Designing a minibinder against ribosomal-protein-alanine N-acetyltransferase

The target is ribosomal-protein-alanine N-acetyltransferase from Camelimonas.

Target sequence: MSVLRWPWGSSEELVTQRLQPACAAVLAHIHAASFAHGWDEEAMAAMILDDMIQSDGLFASGQPVAPVAFVLSRCVLDEAEILTIAVSDRWRGRRASLRLLQHHLQCLAARGVRTVHLEVEEGNAPALHLYDRFGFIRTGERKGYYARADGSRATAVLMSREL

Starting binder sequence: GEEREELKREFRESARKHLKVLKENPGLSKGNIQYIMRLLFRKKARFDDDADELREEFERRAAGLSREELRRFAIEFIREQFLRR

Every structure and binding change here is a computational prediction, unconfirmed by measurement.

The first candidate mutates the binder's Asn32 to Val. Is predicted binding stronger or weaker?

Result: Much weaker. Asn32, on the binder's second helix, hydrogen-bonds to the target's Asp50 and Arg74 and rests against Met52. With Val, no reliable complex emerges. Its side chain cannot form hydrogen bonds, which probably explains the loss. The starting design remains the current lead.

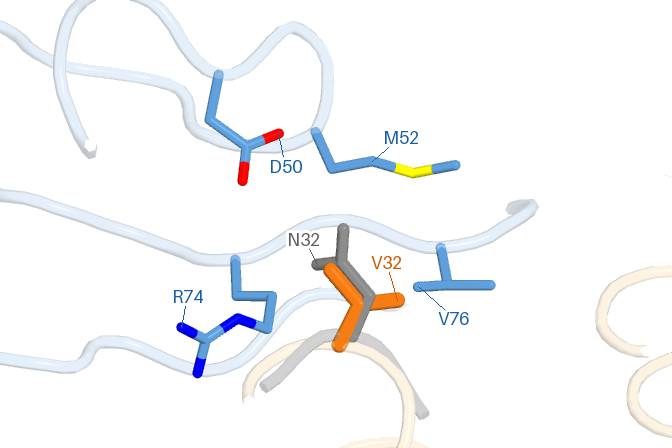
Asn32 to Val near Asp50, Met52 and Arg74, with the old side chain gray, the new one orange and target residues blue. In every panel, a dashed line is a polar contact in that particular model; a bond that most other predictions lack is treated as absent in the text.

Is Val21 to Ala, on the binder's first helix, worth making?

Result: Probably not; binding is predicted to fall sharply. Val21 nestles against the target's Val76 and Leu77, while Ala makes no lasting contact. It seems too short to reach this hydrophobic patch, and Val stays.

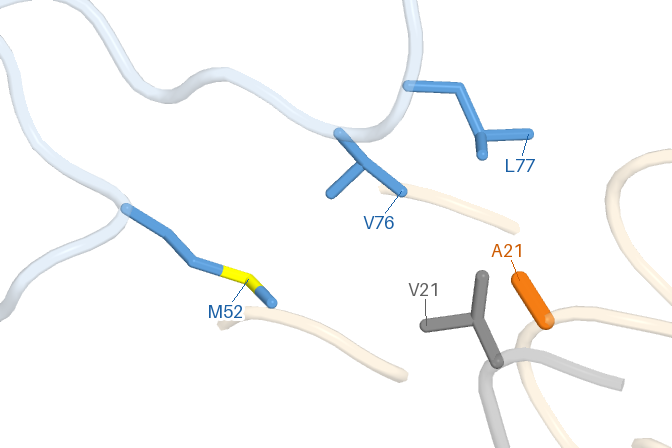
Val21 to Ala beside the target's Val76 and Leu77.

Will Asn32 to Tyr let the binder engage the target more strongly?

Result: No, far less strongly in the prediction. The binder loses its well-defined placement, so nothing can be said to replace Asn's bonds to the target's Asp50 and Arg74. Tyr can hydrogen-bond, but its hydroxyl sits at the far end of a bulky ring, perhaps beyond where it is needed.

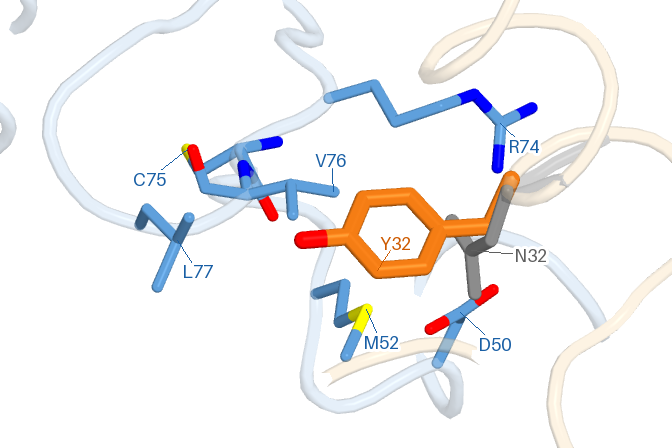
Asn32 to Tyr, overlaid on the earlier pose, near the target's Asp50, Met52 and Arg74.

Is Glu59 to Asp, on the binder's third helix, expected to increase affinity?

Result: No; little change is expected. Neither residue holds a steady contact with the target here, and the mutation shortens the side chain while preserving its charge. The current lead keeps Glu.

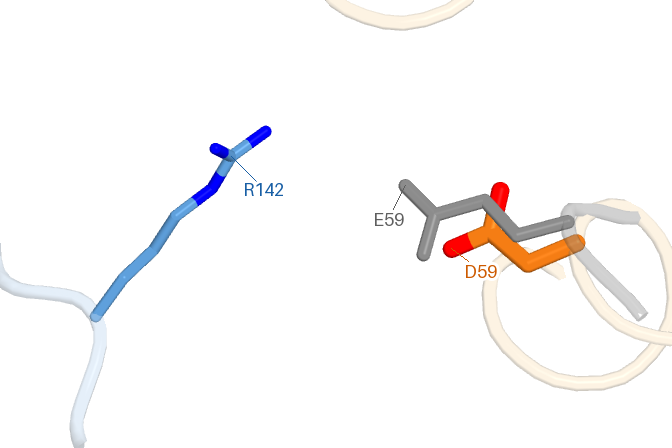
Glu59 to Asp, shown with the target's Arg142.

With Ile36 to Asp on the binder's second helix, is predicted binding stronger or weaker?

Result: Much weaker. Ile36 leans on Val76, in one of the target's strands, and the Asp candidate has no dependable bound structure. Burying a carboxylate against a hydrocarbon side chain is a likely cause, so Ile stays.

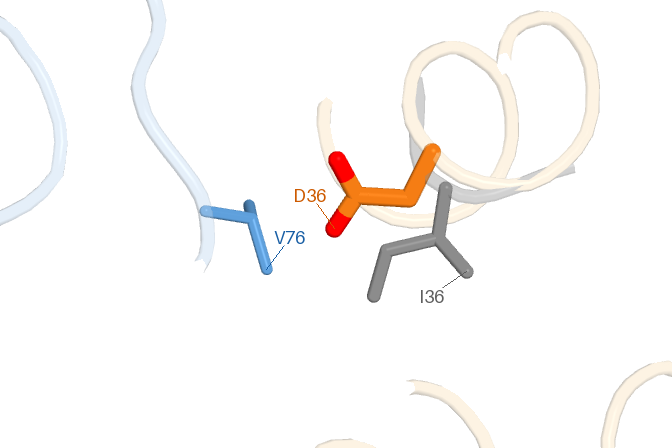
Ile36 to Asp, overlaid on the earlier pose, beside the target's Val76.

What about Leu28 to Gly, in the loop between the binder's first two helices?

Result: A large drop in binding is predicted. Leu28 lies against Met52 in a target loop, and Gly has no side chain to maintain that contact. The binder's loop may also become floppier. The current lead is unchanged.

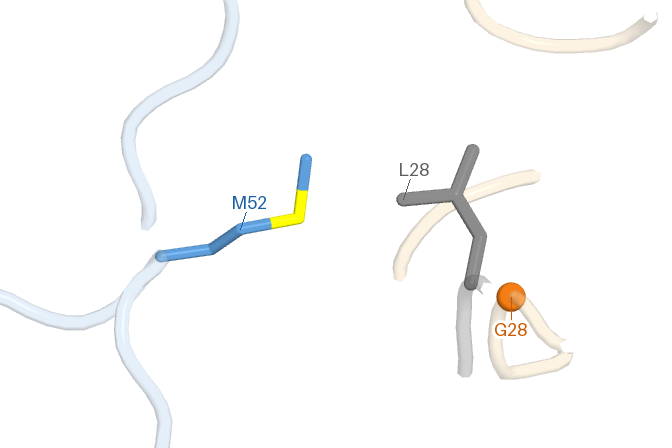
Leu28 to Gly next to the target's Met52.

Will Val21 to Ile, Leu39 to Glu, Arg55 to Leu and Glu59 to Asp together strengthen the binder's hold?

Result: No, the modelled hold is far weaker, and the placement becomes uncertain. Previously, Val21 touched the target's Val76 and Leu77, Leu39 touched Glu79 and His117, and Arg55 sat near the similarly charged Arg142. Glu39 could be repelled by Glu79, or Ile21 could crowd its patch, but no single mutation can be blamed. None is kept.

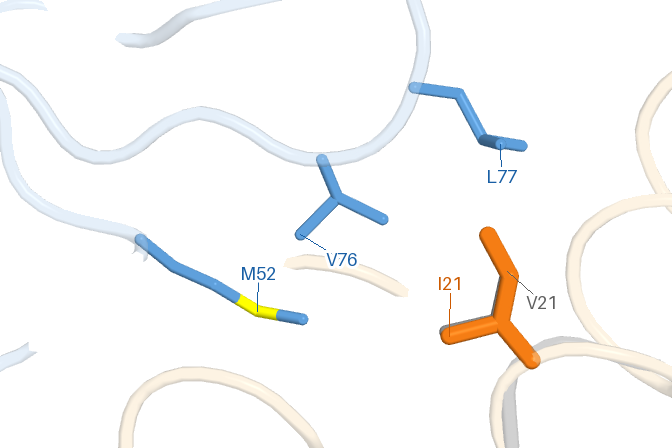
Val21 to Ile, overlaid on the earlier pose, near the target's Met52, Val76 and Leu77.

Is Tyr35 to Phe, on the binder's second helix, expected to increase affinity?

Result: Yes, an increase is expected. Tyr35 packs against the target's Arg74, Val76, Ala80 and Glu81 and hydrogen-bonds to the backbone of Glu79 and Ala80. Phe gives up those bonds but retains the packing and extends it to Cys75 and Glu79. The hydroxyl may have cost more to bury than its bonds repaid, or its removal may let the ring settle better. This candidate becomes the current lead.

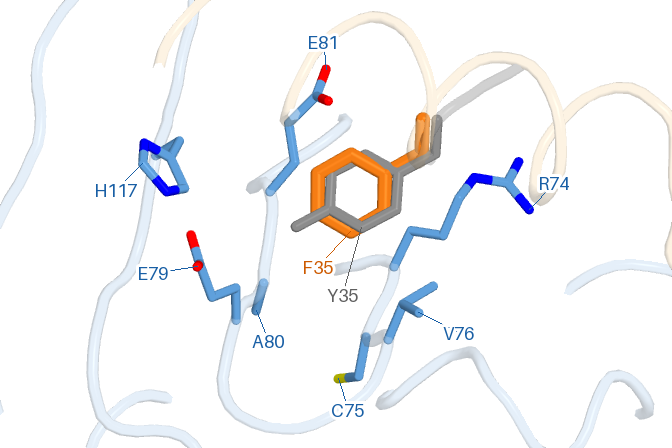
Tyr35 to Phe among the target's Arg74, Cys75, Val76, Glu79, Ala80 and Glu81.

The next candidate combines Asn32 to Asp, Ile36 to Val, Leu39 to Tyr and Glu59 to Asp. Is predicted binding stronger or weaker?

Result: Much weaker, with no trustworthy complex to inspect. Asp32 would put a negative charge by the target's Asp50, where Asn made a hydrogen bond. Val36 offers less surface to Val76, and Tyr39 adds bulk by Glu79 and His117. Shortening Glu59 could disturb the salt bridge it makes with Arg142 in the current lead. These possibilities cannot be separated, and the set is dropped.

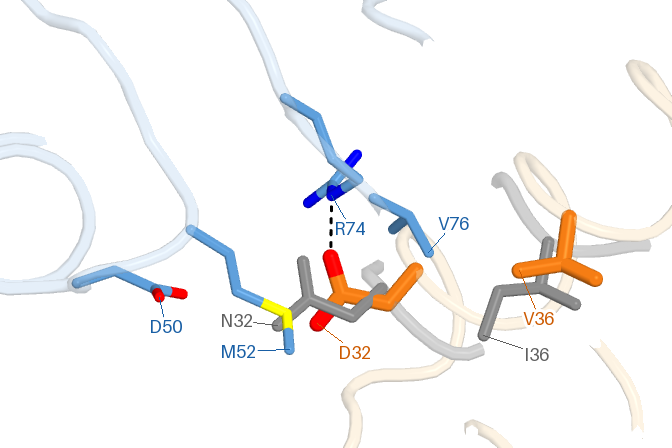
Asn32 to Asp and Ile36 to Val near the target's Asp50, Met52, Arg74 and Val76.

Is Phe35 to Asp a worthwhile mutation for the binder?

Result: Probably not; predicted binding falls steeply. The ring covers the target's strands around Val76 and Ala80, whereas Asp yields no convincing binding mode. It removes a broad nonpolar surface and would bring negative charge close to Glu79 and Glu81, both plausible penalties. Phe stays.

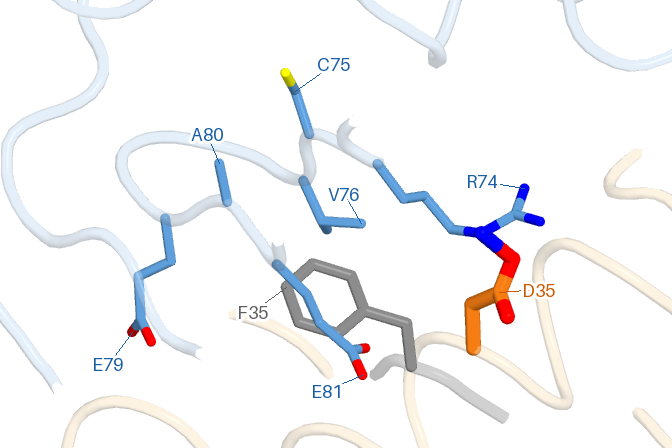
Phe35 to Asp among the target's Arg74, Val76, Glu79, Ala80 and Glu81.

Will His18 to Leu, Asn25 to Lys, Arg42 to Phe and Lys43 to Arg make the binder engage more strongly?

Result: No, less strongly according to the prediction. Leu18 keeps His18's contact with the target's Leu77 and adds Val76. Lys25 pairs with Asp51, where Asn had no steady partner, and Arg43 adds a salt bridge with Asp78 to the existing one with Glu79. The binder's Lys17 also reaches Leu77.

However, Phe42 trades Arg's salt bridges with the target's Glu81 and Glu119 for packing on His117. The binder's Val21 also loses Leu77, and its Leu39 loses His117. The losses may outweigh the gains, though the cause is not isolated. The current lead stands.

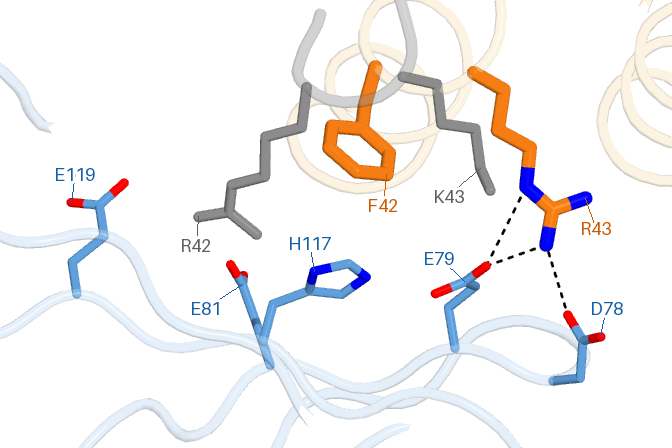
Arg42 to Phe and Lys43 to Arg near the target's Asp78, Glu79, Glu81, His117 and Glu119.

Is Asn32 to Thr expected to raise the binder's affinity?

Result: Yes, an increase is expected. Thr still hydrogen-bonds to and packs against the target's Arg74, though Asn's bond to Asp50 disappears. The contacts alone do not explain the gain. Thr is shaped like Val but carries a hydroxyl, which suggests that a hydrogen-bonding group near the backbone matters, although Val was tried with Tyr35 still present. Thr32 joins Phe35 in the current lead.

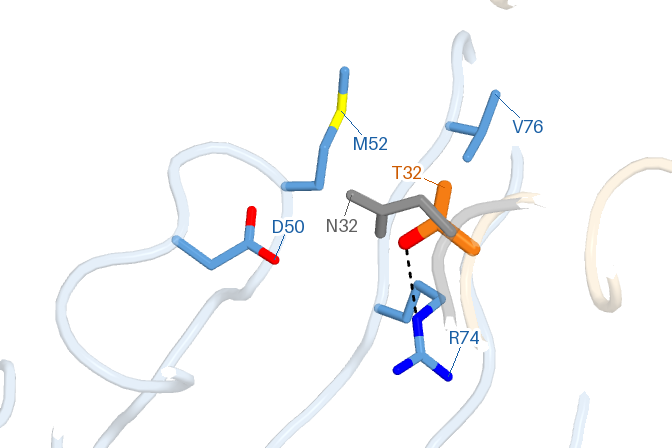
Asn32 to Thr near the target's Asp50, Met52 and Arg74.

With Arg67 to Gln on the binder's fourth helix, is predicted binding stronger or weaker?

Result: Neither; about equal. The position lies away from the target and makes no lasting contact with either side chain. Arg is retained.

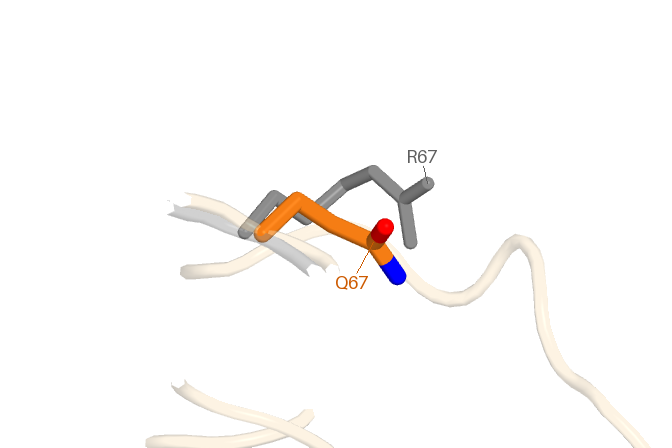
Arg67 to Gln, with no target residue close enough to be drawn.

Are Gly1 to Ser, Lys8 to Glu, Leu39 to Val and Arg85 to Gln worth making together?

Result: Probably, yes. A gain in binding is predicted. Only the binder's position 39 touches the target: Leu contacts Glu79 and His117, while the smaller Val contacts just Glu79. The other mutations, at the chain ends and on the first helix, make the binder more negative overall and could act indirectly. The contacts offer no clear explanation, and no mutation earns individual credit. All four enter the current lead.

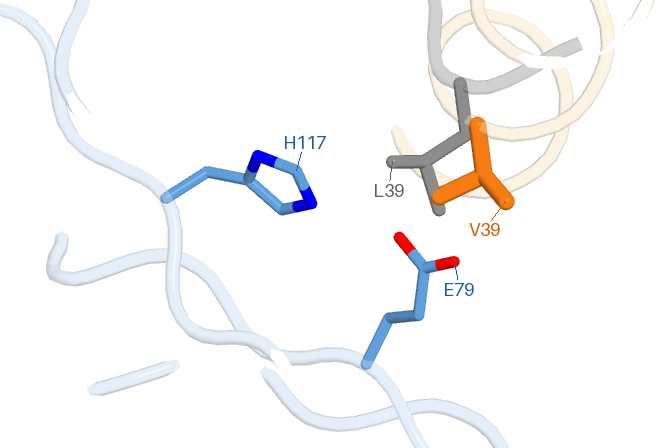
Leu39 to Val beside the target's Glu79 and His117.

Will Thr32 to His let the binder engage the target more strongly?

Result: No, about as strongly in the prediction. In the current lead, Thr32 touches the target's Met52 and hydrogen-bonds to Arg74. His preserves both, restores a hydrogen bond to Asp50 and also packs against Asp50 and Ile53. Its compact polar ring appears to fit, but the extra contacts bring no clear benefit, so Thr stays.

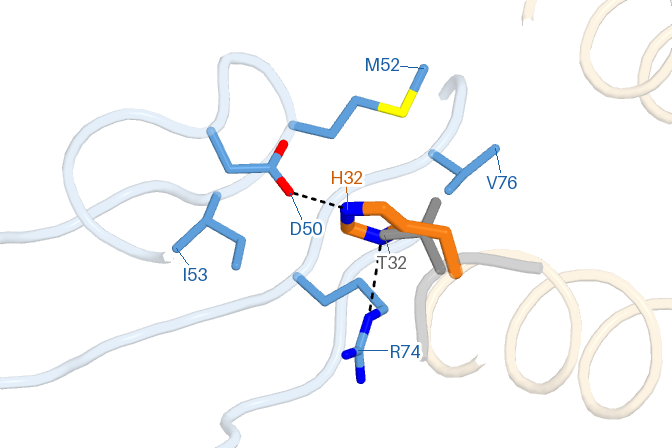
Thr32 to His among the target's Asp50, Met52, Ile53 and Arg74.

The best design carries Gly1 to Ser, Lys8 to Glu, Asn32 to Thr, Tyr35 to Phe, Leu39 to Val and Arg85 to Gln. It has a confidently modelled interface and is predicted to bind far better than the starting design.

Final sequence: SEEREELEREFRESARKHLKVLKENPGLSKGTIQFIMRVLFRKKARFDDDADELREEFERRAAGLSREELRRFAIEFIREQFLRQ

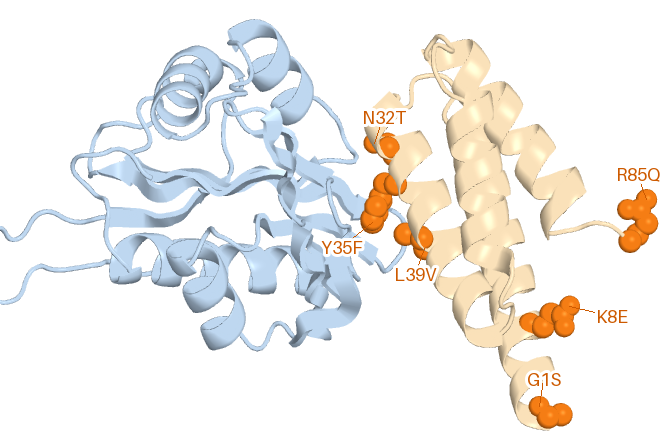
The final complex, with the target pale blue, the binder pale orange and side chains that differ from the start as orange spheres.

The predictions favor a binder that covers this target's exposed hydrophobic residues. Phe35 lies across the strands around the target's Val76 and Ala80, doing better there than Tyr. The binder's Val21 and Ile36 cover Val76, Val21 and His18 meet Leu77, and Leu28 holds Met52. Position 32 favors a neutral, polar side chain that can hydrogen-bond to the target's Arg74, with Thr and His about equal.

Along the acidic edge, the binder's Arg38 and Lys43 pair with Glu81 and Glu79, while Val39 rests on Glu79 and Arg42 on His117. These binder residues were never varied individually, so their roles are less certain. The predictions argue against trimming position 21 to Ala or 28 to Gly, placing Asp at 35 or 36, and using Val or Tyr at 32.